# Antibody Fv designs against a Bradyrhizobium universal stress protein

The antibody covered a patch of this universal stress protein made of one helix, the loops near it and a short stretch of strand. That surface mixed acidic side chains with hydrophobic ones and exposed backbone. All structures and binding effects described here came from a prediction model, and none from a laboratory test.

Target sequence: MYRRILLAFDGSPDGRDALVHAQNVAAACGSTVHLVAVVDSPKQMLALEEGASSLANKAVETRALLEEAVRQLTGTGCAAAGKLNYGRPAEQIMLAAVEIGADLIIVGRRYQGALARYLNGQADESMLPQPPCSVLIVAKSERAQAA

Starting Fv: VH: EVQLVESGGGLIQPGGSLRLSCAASGLTISDSAMSWVRQAPGKGLEWVSVIYPGGTTFYADSVKGRFTISRDNSKNTLYLQMNSLRAEDTAVYYCARLFLTNPSWGQGTLVTVSS VL: DIQMTQSPSSLSASVGDRVTITCQASQDIYKNLNWYQQKPGKAPKLLIYDASNLHTGVPSRFSGSGSGTDFTFTISSLQPEDIATYYCQQHYLSTQTFGQGTRLEIK

Here is the predicted structure of the unmutated complex.
């Protein structure tokens, strides 16, 4: 059914729920899981002299979370690999899905609003007019409430 | 071993059309983003187009509307259809897999657009 | 399209010198920048990916840094075999534009 899953991982509680869900889908379908973690640095932070150092620290922390998630999946026998991307989350998630030929994208609730704006054309001018495949948003009922 | 072999280059008059082919071995072209990059004699590299595994395509502004990237998965072959050719399109054309940490390039095929 | 401006366009240096090449993007591309080496008659070779990561098998004298719009490529101690043209290449989103190139020669 699903052969190539893209999991957008951020280490949040919803992100870890999405990881477990990706693990379960992959076990059921024999899927390969590709994880993407996105390092986003707001323009204001990059304009400060410490912005480059803060971006490097965020990348190190995000890589560590990504590697832990990959080990969790491979420890269960799942074929998995991770990649660190830089940029706006919705754009980078869509790009990563296109690059691997994903047939399913799994994300936590954190990305729901950004993805919805991207797909409705409210984000900055984008190269992708629509998602390349199905998108599954993983959230628990308590975390699914509006902020 | 990955090999990319371009063919179909040659001499063509302005306004003409030409189709380039890139035969791949050692990789499945539908599994990777595949690109065309060109280099005019004595000049730098210029990205031309990309096709992604799902079939989505993008083009440089200089060729948009004139060039079409495509592939035939059964032949494991990438194509570039070039229409309304101009002198500025004279270049060696490379097919390439660029988005991985282990990129692959062909040897290139020369397209000359001249009266 | 994102424009990539490389500087200088050509450079002469002596063996052992530190060589620096810069690249500026017309918009924020975060760290989505690669550096390639091209020797005459050859296809380009990847040296640095995502601004600062050394590609497998590339000598440690090559390095890269930067993010956003300003990027730097450095050869810490120039060797005779480093004669080539060097290109930056952005891969932000779906496009893959190259800089104009920097031709490096040995004095």
């Amino acid at each position: 059914m699903y052969r190539r899953i893209l999991l957008a991982f951020d280490g949040s509680p919803d992100g870890r729920d999405a990881l477990v869900h990706a693990q379960n889908v992959a076990a059921a379908c024999g899927s390969t899981v590709h994880l993407v973690a996105v390092v986003d640095s707001p323009k204001q932070m990059l304009a400060l002299e410490e912005g480059a150092s803060s971006l490097a620290n965020k990348a190190v922390e995000t890589r560590a979370l990504l590697e832990e998630a990959v080990r969790q999946l491979t420890g269960t026998g799942c074929a998995a690999a991770g990649k660190l991307n830089y940029g706006r989350p919705a754009e980078q998630i869509m790009l990563a899905a296109v690059e691997i030929g994903a047939d399913l994208i799994i994300v936590g609730r954190r990305y729901q609003g950004a993805l919805a704006r991207y797909l409705n054309g409210q984000a900055d001018e984008s190269m992708l007019p629509q998602p390349p495949c199905s998108v599954l948003i993983v959230a628990k009922s308590e975390r699914a409430q509006a902020a | 071993e990955v090999q990319l072999v371009e063919s179909g280059g040659g001499l063509i008059q302005p306004g003409g059309s030409l189709r380039l082919s890139c035969a791949a071995s050692g990789l499945t072209i539908s599994d990777s983003a595949m690109s065309w990059v060109r280099q005019a004699p004595g000049k730098g590299l210029e990205w031309v187009s990309v096709i992604y595994p799902g079939g989505t395509t993008f083009y440089a502004d200089s060729v948009k509307g004139r060039f079409t990237i495509s592939r035939d998965n059964s032949k494991n072959t990438l194509y570039l259809q070039m229409n309304s050719l101009r002198a500025e399109d004279t270049a060696v054309y490379y097919c390439a897999r660029l988005f991985l940490t282990n990129p692959s390039w062909g040897q290139g095929t020369l397209v000359t657009v001249s009266s | 399209d994102i424009q990539m401006t490389q500087s200088p366009s050509s450079l002469s240096a002596s063996v052992g010198d530190r060589v620096t090449i810069t690249c500026q993007a017309s918009q924020d591309i975060y760290k989505n920048l690669n550096w390639y080496q091209q020797k005459p008659g050859k296809a380009p070779k990847l040296l640095i990916y995502d601004a600062s990561n050394l590609h497998t098998g590339v000598p440690s004298r090559f390095s890269g840094s930067g993010s956003g719009t300003d990027f730097t490529f450095t050869i810490s101690s120039l060797q005779p075999e480093d004669i080539a043209t060097y290109y930056c290449q952005q891969h932000y989103l779906s496009t893959q534009t190259f800089g104009q190139g920097t031709r490096l020669e040995i004095k």

HC and LC mark the antibody's heavy and light chains, numbered sequentially rather than by an antibody scheme. At the start, HC Tyr52 and Pro53 lay against the target between Leu95 and Gly101, and HC Asp31 formed a salt bridge with target Arg4. LC Tyr30, Lys31 and Asn32 gathered around target Tyr86, while LC Tyr92 and Leu93 met target Glu91. Each mutant was made from, and compared with, the best design up to that point, called the working design.

## 1. LC Tyr30 to Phe, Lys31 to Leu and Thr95 to Ile

In this binder, the three edits together boosted predicted binding. LC Phe30 kept the tyrosine's contacts with target Tyr86 and Gly87 and added Ser41. LC Leu31 sat against target Leu55 and Tyr86, as the lysine had, but without bringing a charge to those hydrophobic neighbours. LC Ile95 reached target Ser126, where the threonine had made no lasting contact.

Better nonpolar packing was a plausible cause, though no single edit could be credited. This mutant became the working design.

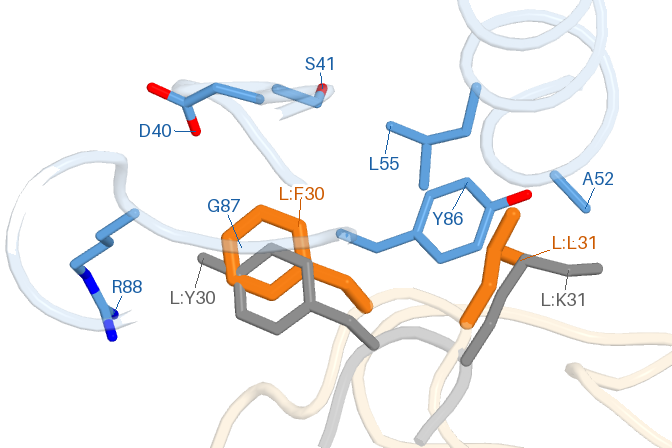
LC Tyr30 to Phe and Lys31 to Leu near target Ser41, Leu55 and Tyr86, with old side chains gray, new ones orange and target residues blue. The close-ups each come from a single predicted structure, whose polar contacts are dashed; a bond that most other predictions lack is treated as absent in the text.

## 2. HC Pro53 to Arg, LC Leu31 to Asp and LC Tyr92 to Phe

Predicted binding with these edits worsened sharply, and the model could not place the antibody reliably. HC Pro53 had rested on target Glu99 and Ile100, and LC Tyr92 had hydrogen-bonded to target Arg88 and Glu91. Phenylalanine lacks the tyrosine's hydroxyl, and LC Asp31 put a charge where leucine had met target Leu55 and Tyr86. Any of the three changes could have been responsible.

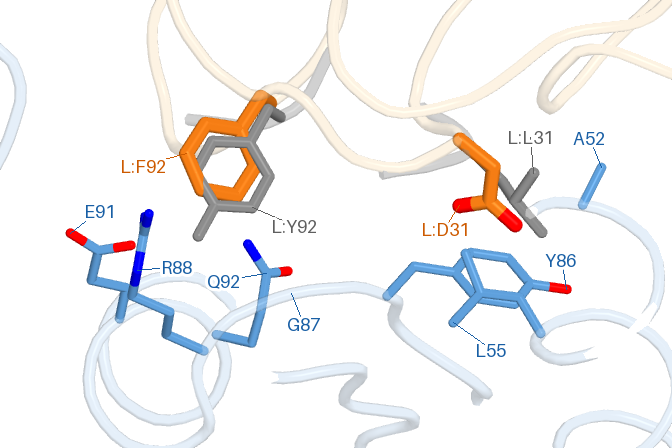
LC Tyr92 to Phe and Leu31 to Asp, laid onto the earlier pose near target Leu55, Tyr86, Arg88 and Glu91.

## 3. HC Tyr52 to Phe, HC Leu100 to Phe and LC Tyr92 to Gln

All told, this mutant was predicted to bind the target more weakly. The pose shifted, and LC Gln92 only grazed the target, making none of the tyrosine's hydrogen bonds. HC Phe52 kept target Glu99 but lost Val98, while HC position 100 stayed at the margin. Glutamine, although polar, may have lacked the reach and flat packing face needed at LC position 92.

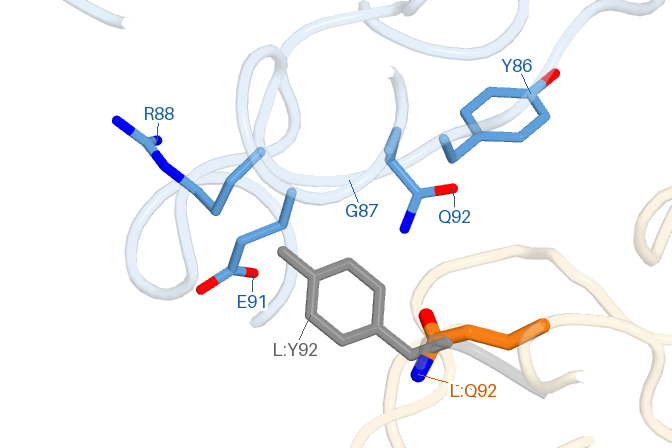
LC Tyr92 to Gln near target Arg88, Glu91 and Gln92.

## 4. HC Phe58 to Asn

This edit, when placed in the working design, shifted predicted binding favorably. The phenylalanine had lain against target Ser126 and Met127. The asparagine instead hydrogen-bonded to the backbone of target Ser126 and touched Pro129. HC Thr56 also gained target Pro129, and LC Ser94 gained Leu128. A loop with exposed backbone offers partners for a polar group, which probably explained the gain. The edit was carried forward.

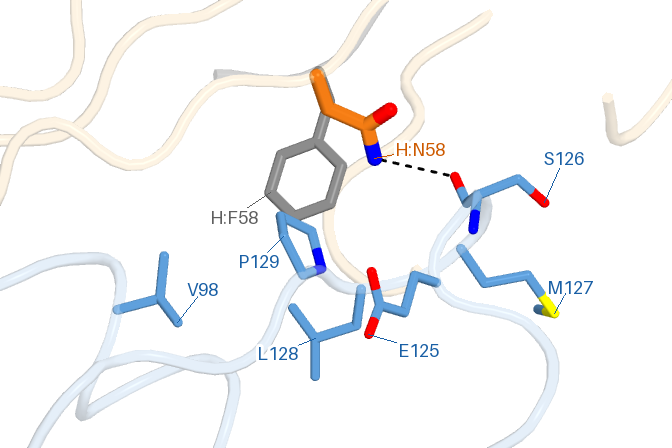
HC Phe58 to Asn beside target Ser126, Met127 and Pro129.

## 5. HC Leu100 to Ile, LC Tyr92 to Phe and LC Ile95 to Leu

In this binder, these edits reduced predicted binding. LC Phe92 could not make the tyrosine's hydrogen bond to target Glu91. LC Leu95 lost the isoleucine's contacts with target Ser126 and Met127, suggesting that branching mattered as well as hydrophobicity. HC Leu100 had only brushed target Lys83, so the LC edits were the likelier causes.

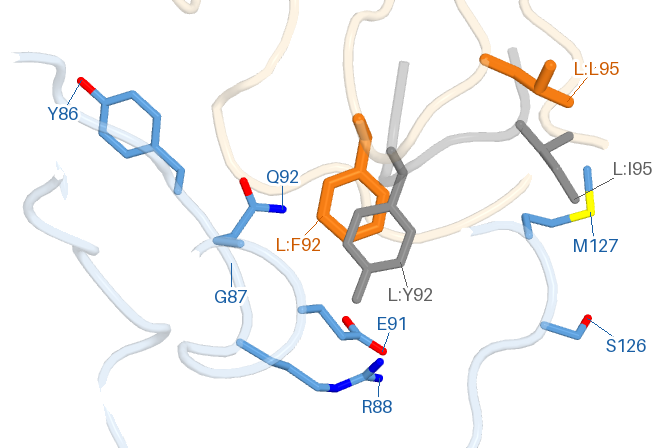
LC Tyr92 to Phe and Ile95 to Leu near target Glu91, Ser126 and Met127.

## 6. LC Ser94 to Asn

Binding with this edit was predicted to worsen. LC Ser94 had made a backbone-to-backbone hydrogen bond with target Met127 and touched Leu128. The asparagine lost that bond and only skimmed target Leu95 and Leu128, and neighbouring LC Leu93 lost Met127. The larger side chain may have kept the two backbones from meeting.

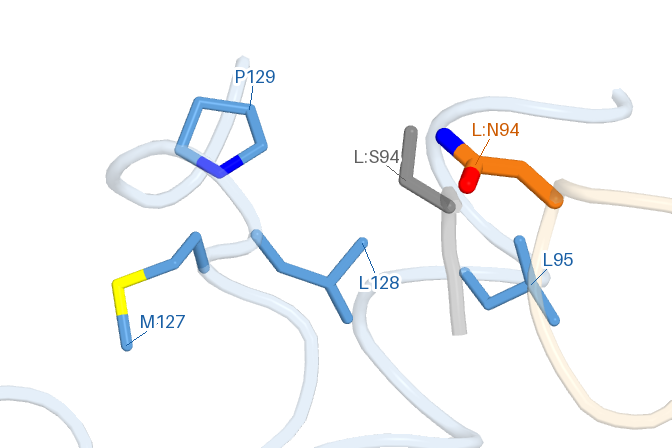
LC Ser94 to Asn near target Leu95, Met127 and Leu128.

## 7. LC Ser94 to Lys

Overall, the lysine mutant bound more weakly in the model. Its long side chain lay against target Leu128 and Pro129, but the backbone bond to Met127 disappeared again, and LC Leu93 lost target Glu91. With two different replacements losing the same bond, a small residue appeared to suit this position.

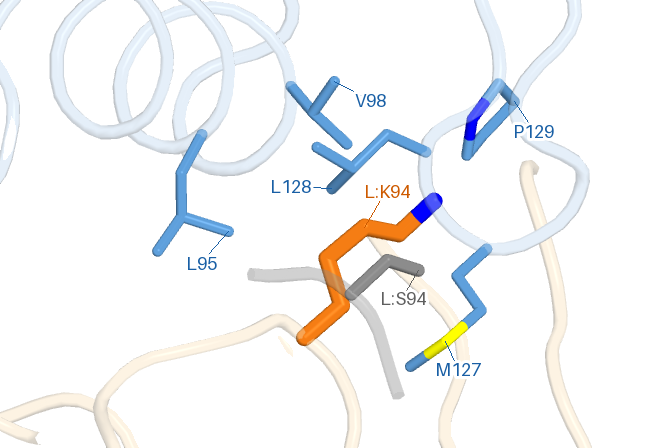
LC Ser94 to Lys near target Met127, Leu128 and Pro129.

## 8. HC Gly54 to Ser, LC Tyr92 to Phe and LC Ile95 to Asn

Placed in the working design, these edits shifted predicted binding very unfavorably. LC Phe92 used its backbone to bond with target Gln92, but the side-chain bond to Glu91 was gone. Polar LC Asn95 did not replace the isoleucine's packing on target Ser126 and Met127. HC Ser54, like the glycine, hardly met the target. As in mutant 5, LC positions 92 and 95 changed together, so their costs could not be separated.

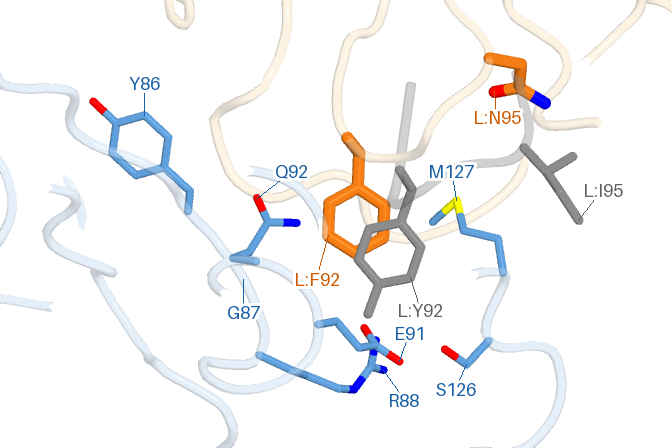
LC Tyr92 to Phe and Ile95 to Asn near target Glu91, Gln92, Ser126 and Met127.

## 9. HC Tyr52 to His

In this binder, histidine reduced computed binding. The tyrosine had spanned target Val98 and Glu99, whereas the smaller ring touched only Glu99. Contacts with target Glu91, Leu128 and Pro129 were also lost elsewhere. Since phenylalanine had likewise lost Val98 in mutant 3, the full length of tyrosine may have helped seat the antibody on this helix.

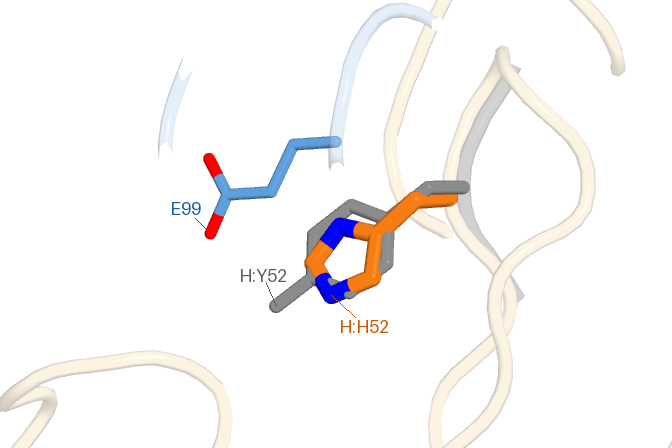
HC Tyr52 to His beside target Glu99, with the old binder laid onto the new pose.

## 10. HC Asn58 to Leu

Modelled binding with leucine worsened. Although similar in size to asparagine, its side chain could not hydrogen-bond to the backbone of target Ser126, and it made no stable contact at all. HC Thr56 also lost target Val98. This supported the idea that polarity, rather than smaller size alone, had helped in mutant 4.

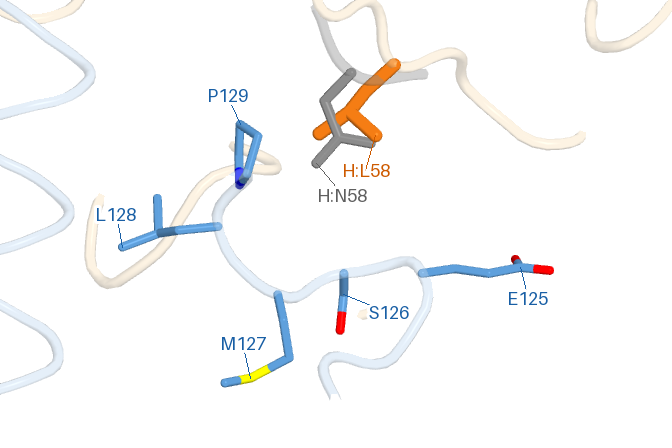
HC Asn58 to Leu near target Ser126 and Pro129.

## 11. HC Gly54 to Gln

On balance, this mutant was expected to bind more weakly. The glutamine packed against target Gly101 and Pro132, where the glycine had only brushed Gly101. However, HC Thr56 lost target Val98 and LC Leu93 lost Met127. The new contacts at the edge may have come at the expense of the central fit, or the CDR-H2 turn may have needed glycine's flexibility.

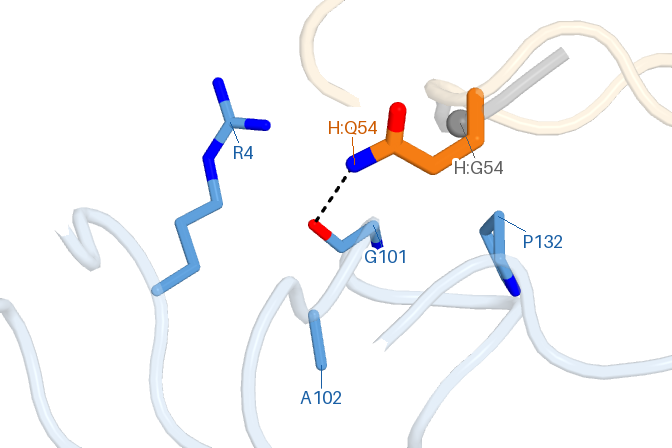
HC Gly54 to Gln near target Gly101 and Pro132.

## 12. HC Ser30 to Tyr

This edit left predicted binding about where it was. The serine had only grazed target Arg4, and the tyrosine found no lasting partner. A few LC contacts changed without a clear net effect. The position seemed too peripheral for a larger side chain to matter, and the edit was not kept.

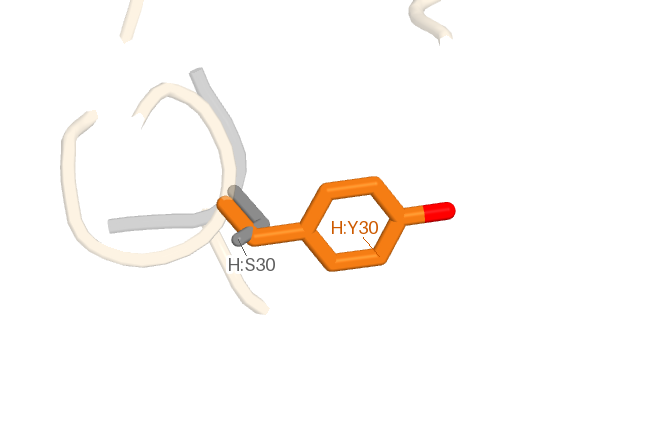
HC Ser30 to Tyr, with no target residue close enough to be drawn.

## 13. HC Thr56 to Leu, HC Thr57 to Leu and LC Phe30 to Asn

In this binder, the three edits greatly reduced predicted binding. LC Asn30 still touched target Tyr86 and Gly87 but lost Ser41. HC Leu56 kept target Val98 and exchanged Pro129 for Leu128, while HC Leu57 lost the threonine's faint contact with Pro129. Removing the ring at LC position 30 or reshaping CDR-H2 could have mattered, but these modest contact changes did not explain so large a drop.

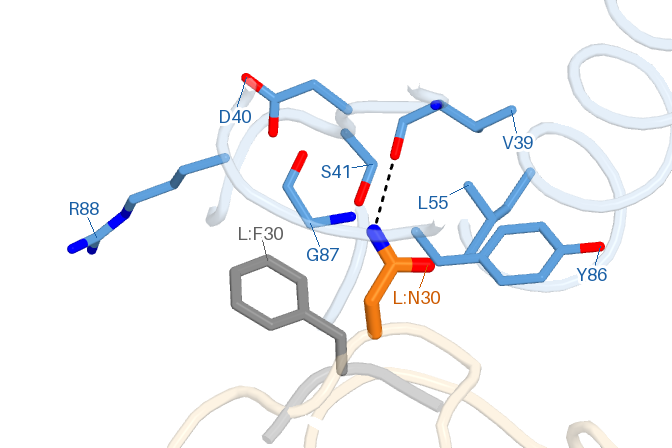
LC Phe30 to Asn near target Ser41, Tyr86 and Gly87.

## 14. LC Tyr92 to Glu, Leu93 to Phe and Ser94 to Pro

Predicted binding with these edits worsened severely, and no dependable pose emerged. LC Glu92 put an acid where tyrosine had bonded to acidic target Glu91. Proline has no backbone NH and restricts loop shape, which could have disrupted the pairing of LC position 94 with target Met127. The effect of replacing LC Leu93, which had touched target Glu91, Met127 and Leu128, could not be read separately.

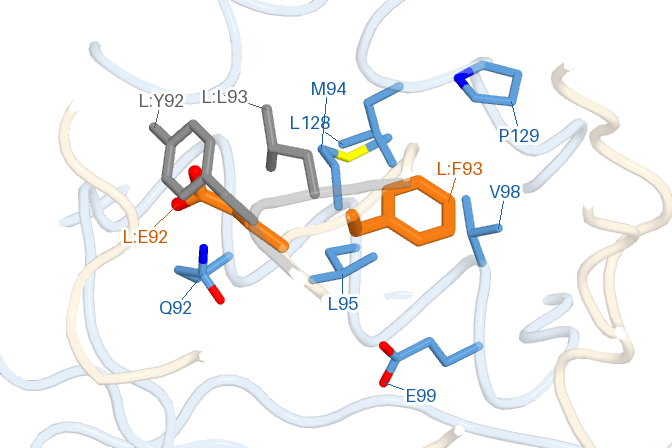
LC Leu93 to Phe and Tyr92 to Glu, laid onto the earlier pose near target Gln92, Leu95 and Leu128.

## 15. HC Tyr52 to Asp, HC Pro53 to Leu and LC Leu31 to Ile

All told, this mutant was predicted to bind far more weakly. Its position on the target was too uncertain to assign contacts. HC Asp52 replaced a ring lying on target Val98 and Glu99 with a short acid, which Glu99 would be expected to repel. HC Leu53 removed a rigid proline from beside target Ile100. LC Ile31, at the contact with target Leu55 and Tyr86, was the mildest change chemically, but was not tested alone.

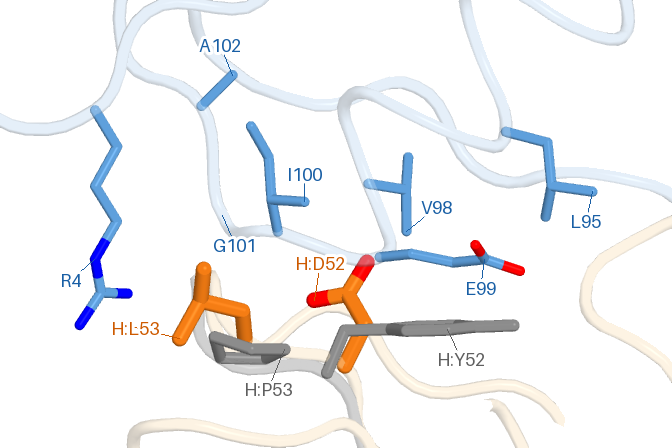
HC Pro53 to Leu and Tyr52 to Asp, laid onto the earlier pose near target Val98, Glu99 and Ile100.

## 16. HC Asn58 to Tyr, LC Phe30 to Tyr and LC Leu93 to Phe

Introduced into the working design, these edits shifted predicted binding favorably. LC Tyr30, the starting residue restored, kept target Tyr86 and Gly87 and touched Leu46 in place of Ser41. LC Phe93 lay on target Met127 and Leu128 but gave up Glu91. HC Tyr58 packed against target Ser126 without the asparagine's hydrogen bond, so that bond was not essential.

Unchanged LC Tyr92 gained a bond to the backbone of target Arg88 and packing on Gln92, while HC Asp31 lost its salt bridge and HC Thr56 its contacts. A closer LC fit may have outweighed those HC losses. All three edits were carried forward, with their individual contributions unresolved.

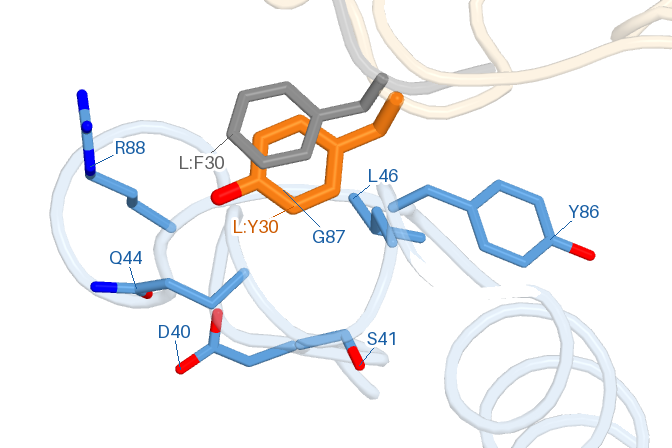
LC Phe30 to Tyr near target Leu46, Tyr86 and Gly87.

## 17. HC Leu98 to Gly, HC Asn102 to Leu and LC Ser94 to Lys

In this binder, these edits lowered predicted binding. LC Lys94 touched target Met127 but lost both of the serine's hydrogen bonds to its backbone, echoing mutant 7. Neither HC position held a contact before or after. They may still have altered the shape of CDR-H3, since HC Phe99 lost target Glu99.

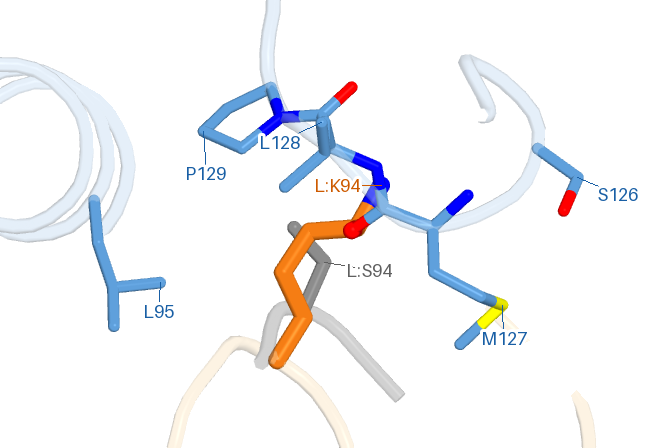
LC Ser94 to Lys near target Met127 and Leu128.

## The best design

Mutant 16 was the best overall, with predicted binding far better than the start and an interface modelled with moderate confidence. Its net edits were HC Phe58 to Tyr, LC Lys31 to Leu, LC Leu93 to Phe and LC Thr95 to Ile.

Final Fv: VH: EVQLVESGGGLIQPGGSLRLSCAASGLTISDSAMSWVRQAPGKGLEWVSVIYPGGTTYYADSVKGRFTISRDNSKNTLYLQMNSLRAEDTAVYYCARLFLTNPSWGQGTLVTVSS VL: DIQMTQSPSSLSASVGDRVTITCQASQDIYLNLNWYQQKPGKAPKLLIYDASNLHTGVPSRFSGSGSGTDFTFTISSLQPEDIATYYCQQHYFSIQTFGQGTRLEIK

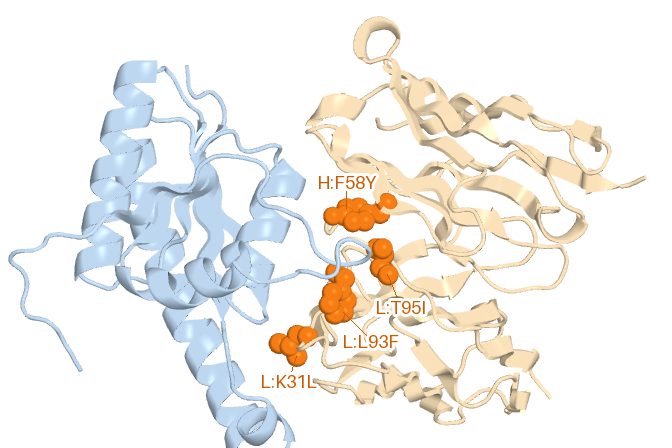
The final complex, with the target pale blue, the binder pale orange and side chains that differ from the start as orange spheres.

## What the predictions favor

The predictions favored a binder anchored through CDR-L3. That meant tyrosine at LC 92 to bond with target Glu91, and a small serine at LC 94 to pair with the backbone of target Met127. Hydrophobic LC Phe93 and Ile95 flanked the serine and covered target Met127 and Leu128, though neither was tested alone.

Around target Tyr86, the better designs had an aromatic ring at LC 30, leucine at LC 31 and the backbone bond from LC Asn32. Along target Val98 to Gly101, they kept HC Tyr52, Pro53 and Gly54. At HC 58, beside target Ser126, they carried asparagine or tyrosine, both of which have a polar group.

The predictions disfavored larger residues at LC 94, histidine at HC 52, glutamine at HC 54 and leucine at HC 58. Every mutant that replaced LC Tyr92 also fared worse, as did those placing acids near target Glu91, Glu99 or Leu55, although these always carried other edits too.